Side-chain chemistry of a minibinder against a 6-pyruvoyl tetrahydropterin synthase family protein

An exposed strand edge offers backbone hydrogen bonds, but a partner must also accommodate the aromatic and charged side chains around it. An 87-residue minibinder faces this problem on its target, a 6-pyruvoyl tetrahydropterin synthase family protein from Betaproteobacteria. All structures and binding effects described here are computed rather than measured.

Target sequence: MFETSTAGSRRDASGFTIWKELRFEAACPFDDAGRYTGHSYLTRLYLHGSQLDVHAGWLRDFAEVKAIFKPIYQQLDHYALDCISDLSTYDNGSLAAWLVGQLNDTLPELRAVEVFESEQRGAAAYVQRSCDVHC

Starting binder: MEEERFVQLDKEASLKIKSSDNSLKLEFYYKGNIVPNELKFSEPYKTDLIGHERIDNGKIYRLIFRLINEDGEKDYIQIDFDLELLQ

Backbone model:
């Protein structure tokens, strides 16, 4: 969290949320007959800050978030989702929850992951805390 | 490059934006208060204010910036100002 100056005397008068959009192409199992539907997925990683990173003046560097996501991206992009050994359901909510599990330890600022298979079809998973009222 | 812009957000709120390749400096003005913010980036970005609105029954002013790096990748920053703390 970037604290405000002493002007206005409110160091907590501003709060920061960042989200990084990450895209990948993956095949989702369609039916029991071994068919797949291809999706251009959009993911959004929401990070929330209540403290400043004093070296960067910023909650978390986007380049660092991208680097943390890269091994996950390489697992997902241009693969079928059933190649992921610990993912057993493949809807947007299940994928979002899986991503939370993959990222929670390396991104303590993470609050939510959204996954969209299209502009109108998506789901979110929330890290247990500020967002859990609507999860 | 360095750009400076002033934006009248509504009748009571305005924003001064000073952006360069590696930083975004803001001054949010509300009812005689000035809330400065400075964000620094490890890589260059082109920064645009893409949304602003009051939320939470007018208690919060939300700004949304889009940042585009040299590879064309998009990142977003939401800044919420607590208007009740600013009187």
């Amino acid at each position: 969290m970037f604290e405000t100056s002493t002007a206005g005397s409110r160091r907590d008068a501003s709060g920061f949320t960042i989200w990084k959009e990450l895209r990948f192409e993956a095949a989702c199992p369609f039916d029991d007959a071994g068919r797949y539907t291809g999706h251009s997925y959009l993911t959004r990683l929401y990070l929330h800050g209540s403290q400043l990173d004093v070296h960067a003046g910023w909650l978390r560097d986007f380049a660092e978030v991208k680097a943390i996501f890269k091994p996950i991206y390489q697992q997902l992009d241009h693969y079928a989702l059933d190649c992921i050994s610990d993912l057993s359901t493949y809807d947007n909510g299940s994928l979002a929850a899986w991503l939370v599990g993959q990222l929670n330890d390396t991104l303590p600022e993470l609050r939510a992951v959204e996954v969209f298979e299209s502009e109108q079809r998506g789901a979110a998973a929330y890290v247990q805390r500020s967002c859990d009222v609507h999860c | 490059m360095e750009e400076e812009r002033f934006v009248q957000l509504d009748k009571e709120a305005s924003l001064k934006i000073k952006s360069s390749d590696n930083s975004l400096k803001l001054e949010f003005y509300y009812k005689g208060n000035i809330v400065p913010n400075e964000l620094k980036f490890s890589e260059p970005y082109k920064t645009d204010l893409i949304g602003h609105e009051r939320i939470d029954n007018g208690k919060i002013y939300r700004l949304i910036f889009r940042l585009i790096n040299e590879d064309g990748e998009k990142d977003y920053i939401q800044i919420d100002f607590d208007l009740e703390l600013l009187q």

The binder's seventh strand pairs with the target backbone from Ala13 to Trp19, while its fourth strand and the following loop meet target Phe16, Trp58 and Phe62. Each step modifies the current lead, initially this starting design, and replacements are carried forward only when a new lead results.

With F41Q and L49F, predicted binding is improved, giving a new lead. Binder Phe41 rests against target Trp58; glutamine keeps that contact, adds target Asp61 and Phe62, and hydrogen-bonds to the latter's backbone. Binder position 49 has no lasting target contact either way. The amide plausibly helps by satisfying a backbone group, although neither replacement is tested alone.

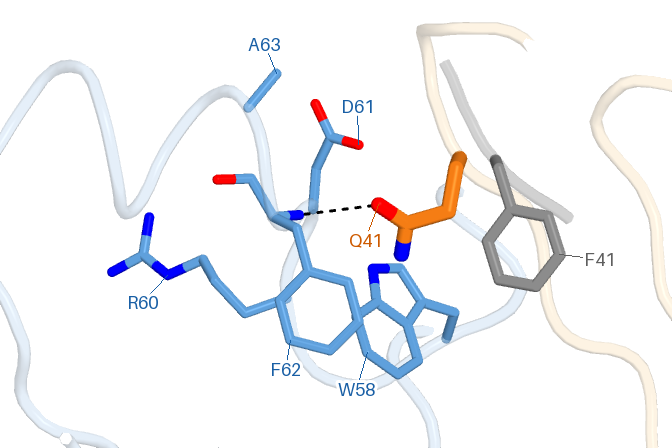
F41Q beside target Trp58, Asp61 and Phe62, with the old side chain gray, the new one orange and target residues blue. The close-ups each come from a single predicted structure, whose polar contacts are dashed; the text counts only contacts that most of the models share.

E12D with I34V leaves predicted binding essentially unchanged. Binder position 12 stays out of the interface, and Val34 gains a backbone hydrogen bond to target Gly8 without evident net benefit.

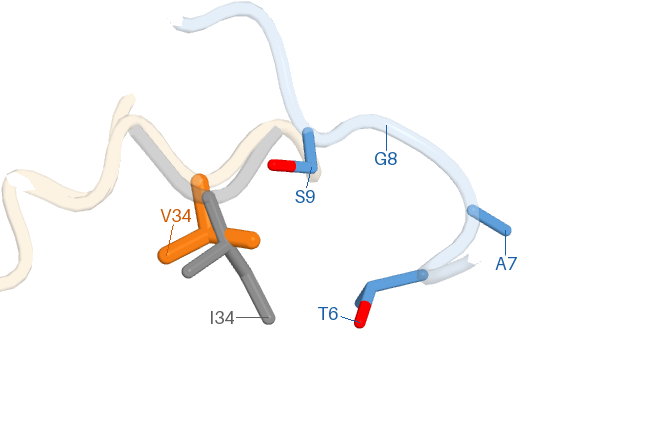
I34V near target Thr6, Ala7, Gly8 and Ser9.

Predicted affinity decreases with Q78E and F81L. In a shifted pose, binder Glu78 keeps the backbone bond to target Thr17 but loses glutamine's packing there, and Leu81 only grazes target Ser14, against which phenylalanine sat. Looser packing at either position could be responsible.

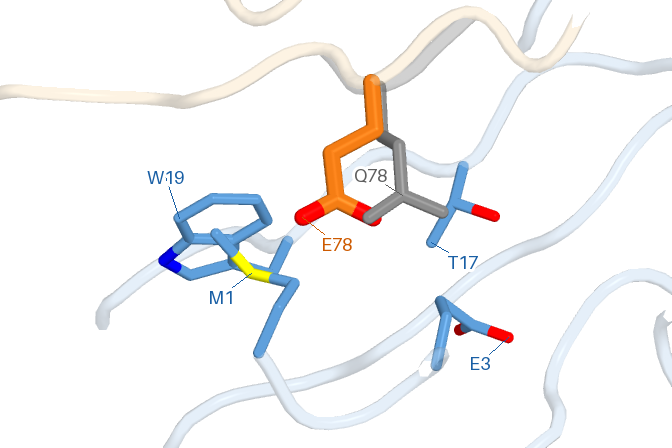
Q78E near target Thr17 and Trp19, with the old binder superimposed on the new pose.

For K40E with E73L, the predicted effect is strongly negative. The binder moves, position 40 loses its backbone hydrogen bond to target Trp58, and position 73 trades a salt bridge with target Lys66 for packing against target Glu21 and Arg23. Leucine seems poorly suited to these charged surroundings.

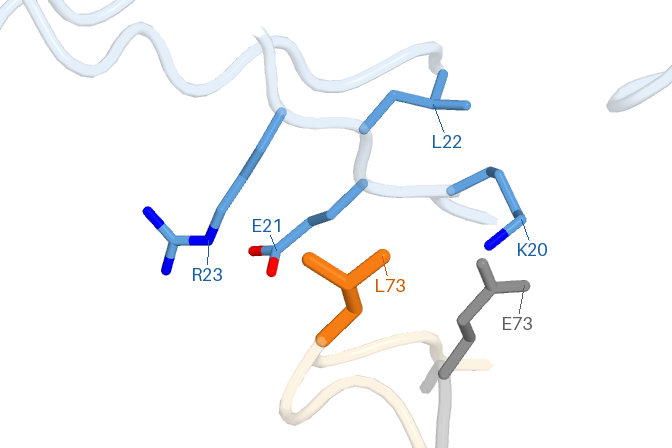
E73L near target Lys20, Glu21 and Arg23, with the old binder superimposed on the new pose.

I77Q and L85F greatly reduce predicted binding. Binder Gln77 still meets target Ile18 but loses isoleucine's contact with target Phe62, while binder Phe85 extends its position's contacts from target Ala13 to Arg11 and Asp12. The cost of placing an amide among hydrophobic groups may outweigh that peripheral gain.

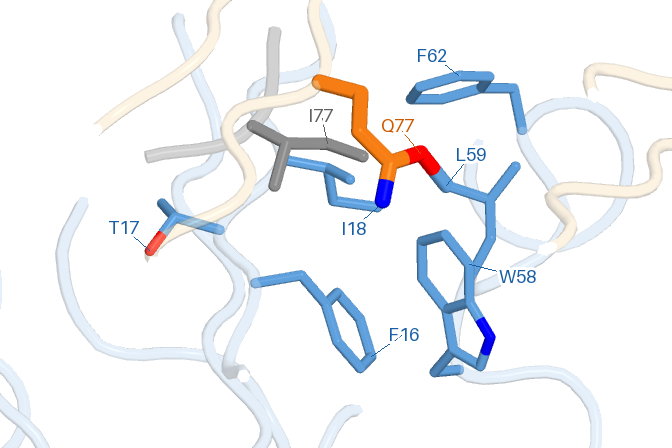
I77Q among target Phe16, Ile18 and Phe62.

Predicted affinity increases with D75T and F81Y, and both enter the current lead. Binder Thr75 replaces a salt bridge to target Lys20 with a hydrogen bond and still touches target Phe62; Tyr81, like phenylalanine, lies against target Ser14. The pose adjusts, giving binder Asp71 a salt bridge to target Lys66 and binder Gln41 a bond to the target Arg60 backbone. The benefit may lie in this wider rearrangement.

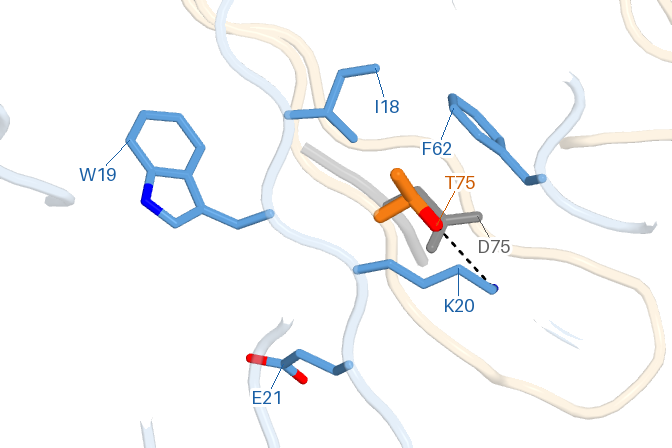
D75T beside target Lys20 and Phe62.

The predicted effect of T75D with D82N is about neutral. Binder Asp75 regains its salt bridge to target Lys20, but the pose changes and binder Asp71 and Glu73 lose theirs to target Lys66 and Lys20, respectively. Binder Asn82 preserves the backbone bond to target Ala13. Gains and losses appear to balance, suggesting that threonine is not essential.

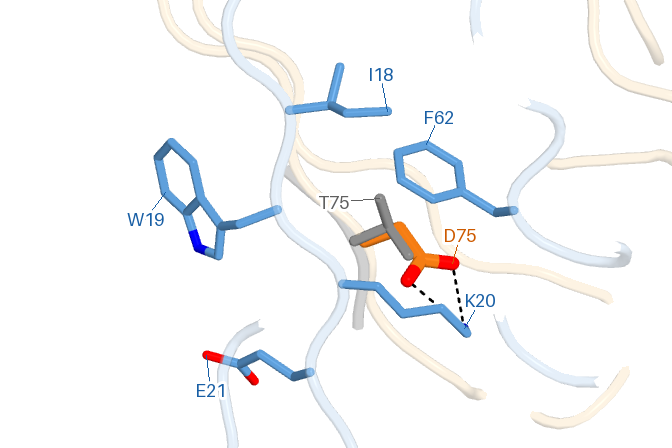
T75D beside target Lys20 and Phe62.

With N37Q and E73H, predicted binding is reduced. Binder Asn37 hydrogen-bonds to target Ser14 and Gln51 and touches Phe16, all of which the longer glutamine forfeits. Histidine at binder position 73 gives up salt bridges to target Lys20 and Lys66. Both amide reach and negative charge may therefore matter.

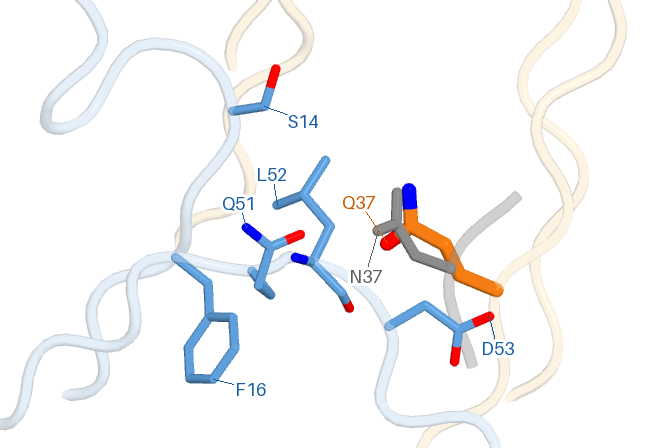
N37Q near target Ser14, Phe16, Gln51 and Leu52.

K74R and Y76F make little difference to predicted affinity. Both positions keep their backbone bonds. Binder Arg74 gains a salt bridge to target Glu21, perhaps offset by repulsion from target Arg23 and Arg44. Binder Phe76 still covers target Trp19 but loses tyrosine's contact with Glu21.

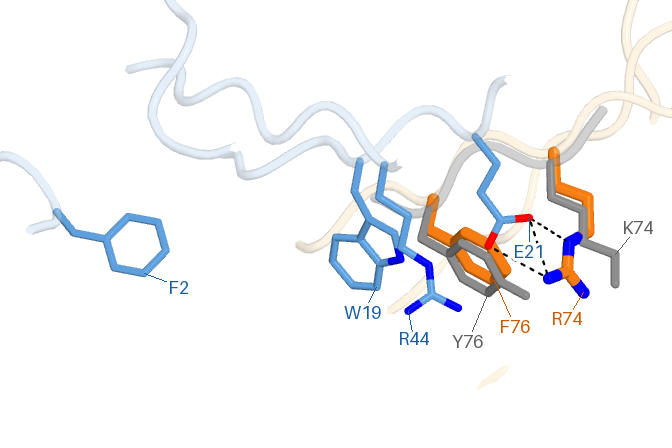
Y76F and K74R near target Trp19, Glu21 and Arg44.

L39I and D82N have a positive predicted effect and join the current lead. Binder Ile39 keeps leucine's contact with target Phe16 but not Leu59, and the backbone bond at binder position 82 persists. Binder Val35, Pro36 and Ile77 gain contacts with target Arg10, Arg11 and Phe16, respectively. The β-branched isoleucine may settle its strand, but its contribution is not isolated.

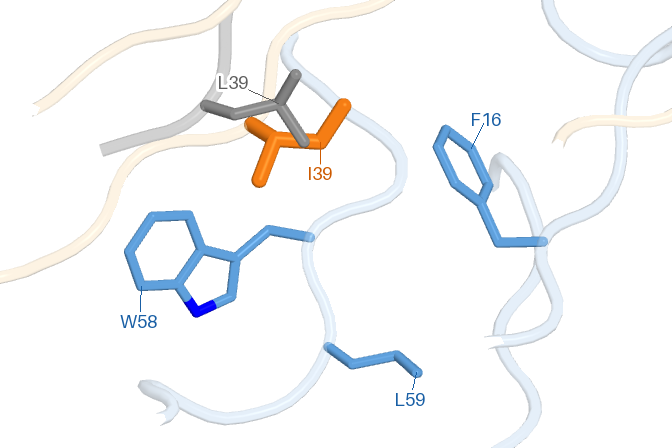
L39I among target Phe16, Trp58 and Leu59.

Predicted affinity decreases after Q41W and L85V. Binder Trp41 touches target Phe62 but loses the hydrogen bond to its backbone and the contact with Asp61, whereas binder Val85 still meets target Ala13. Together with the opening step, this suggests that position 41 is better served by an amide than by a ring.

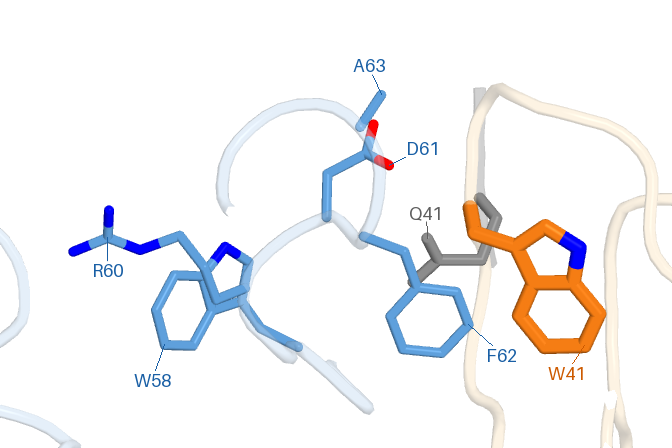
Q41W beside target Trp58, Asp61 and Phe62.

Combining E38F with Y76V sharply reduces predicted binding. Binder Phe38 lies against target Val54 and Gly57, in a loop that glutamate only brushed. Binder Val76 retains target Trp19 but loses Glu21, and binder Val35 and Pro36 leave their arginine partners. Losing either the acid or the broad aromatic face could contribute.

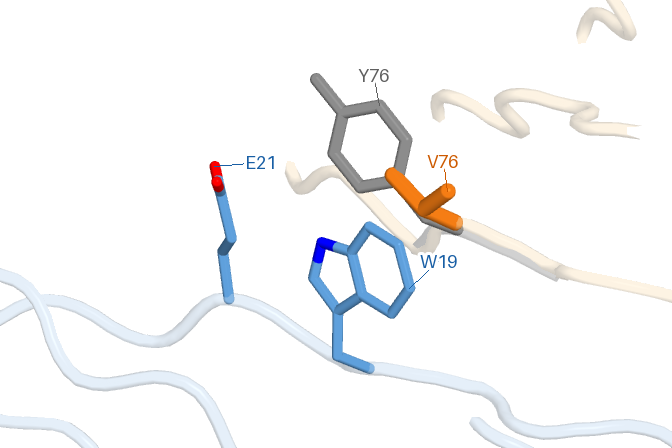
Y76V beside target Trp19 and Glu21.

N33G and E38P have a large negative predicted effect. Both positions lose only marginal contacts, yet the binder shifts, separating from target Arg10 and Arg11 at Val35 and Pro36 and breaking its Asn37 bond to target Ser14. Flexible glycine and proline, which lacks a backbone NH, probably disturb the fourth strand.

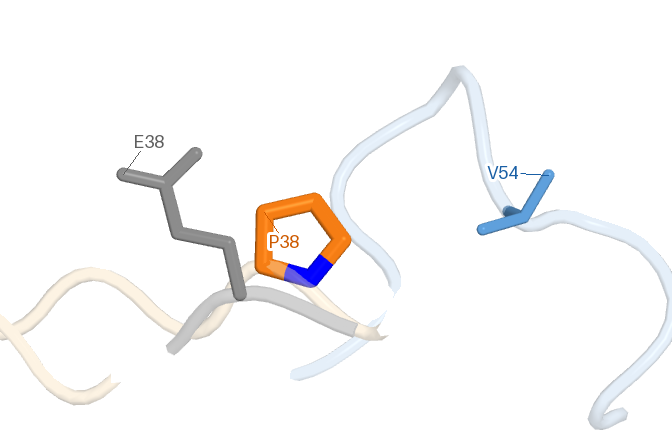
E38P near target Val54, with the old binder superimposed on the new pose.

With P36K and Q78L, predicted affinity decreases steeply. Binder Lys36 loses proline's contact with target Arg11, possibly through charge repulsion. Binder Leu78 maintains backbone pairing but no longer packs against target Thr17 and Trp19, despite being more hydrophobic.

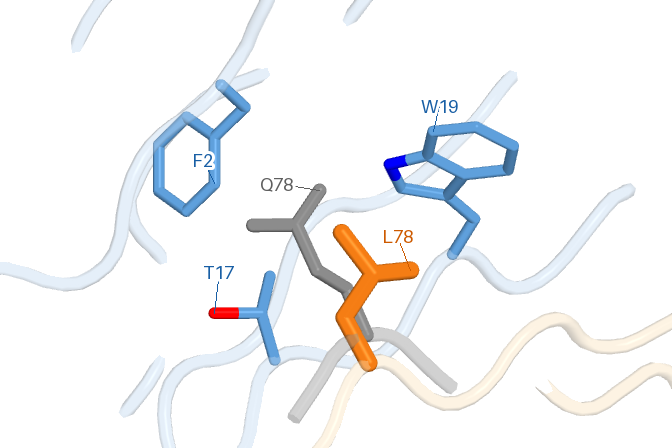
Q78L near target Thr17 and Trp19.

Predicted binding is reduced by N33D with L86E. Binder Asp33 gains a salt bridge to target Arg11, but Glu86 abandons leucine's contacts with target Arg10 and Ala13, and binder Val35 and Pro36 lose their packing. The new ion pair apparently cannot compensate.

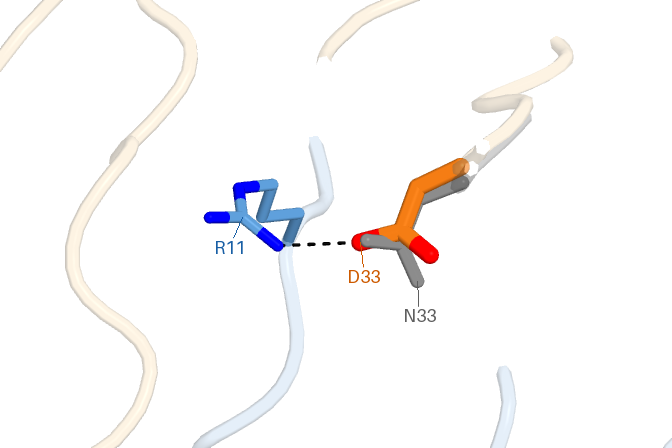
N33D beside target Arg11, with the old binder superimposed on the new pose.

For N33K and E38K, the predicted effect is strongly negative. Neither lysine keeps even the slight contacts of its predecessor, and binder Val35, Pro36 and Leu86 disengage from target Arg10 and Arg11. Repulsion between the added positive charge and these arginines is a plausible cause.

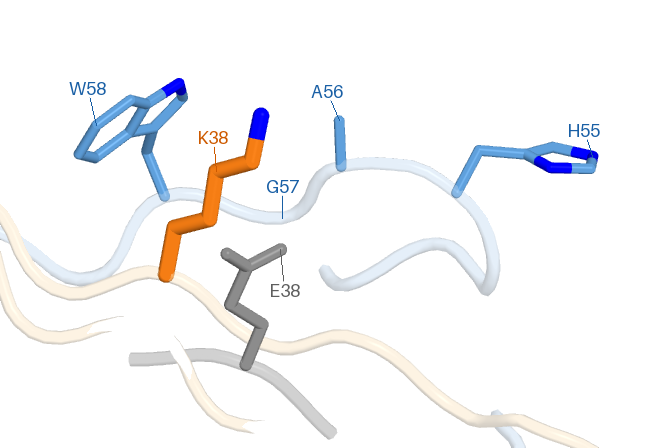
E38K near target His55, Ala56, Gly57 and Trp58.

The best design overall carries L39I, F41Q, L49F, D75T, F81Y and D82N, and its predicted binding is greatly improved over the start, with a confidently modelled interface.

Final binder: MEEERFVQLDKEASLKIKSSDNSLKLEFYYKGNIVPNEIKQSEPYKTDFIGHERIDNGKIYRLIFRLINEDGEKTYIQIDYNLELLQ

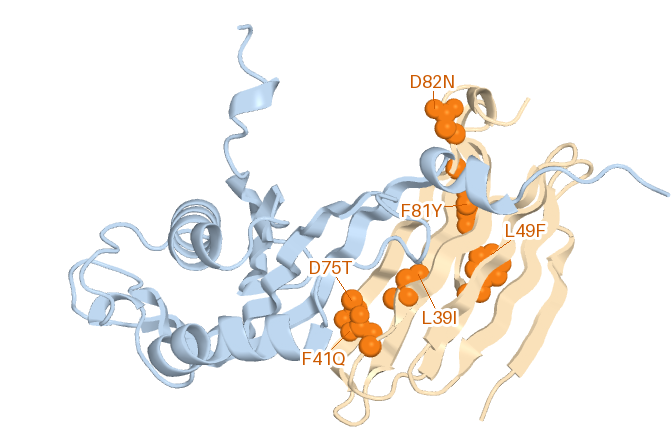
The final complex, with the target pale blue, the binder pale orange and side chains that differ from the start as orange spheres.

The predictions favor a binder strand that pairs with the target from Ala13 to Glu21, with an aromatic residue at position 76 and glutamine at 78 over target Trp19. Hydrophobic binder residues at 39, 77 and 79 cover target Phe16, while asparagine at 37 and glutamine at 41 supply hydrogen bonds. Acids at binder positions 71 and 73 complement the target lysines, and binder Val35, Pro36 and Leu86 rest against target Arg10 and Arg11. Although paired replacements leave individual contributions uncertain, the predictions disfavor lysines at binder positions 33, 36 and 38, new strand-breaking residues in that segment, polar groups at 77 or 86, and loss of the acid at 73.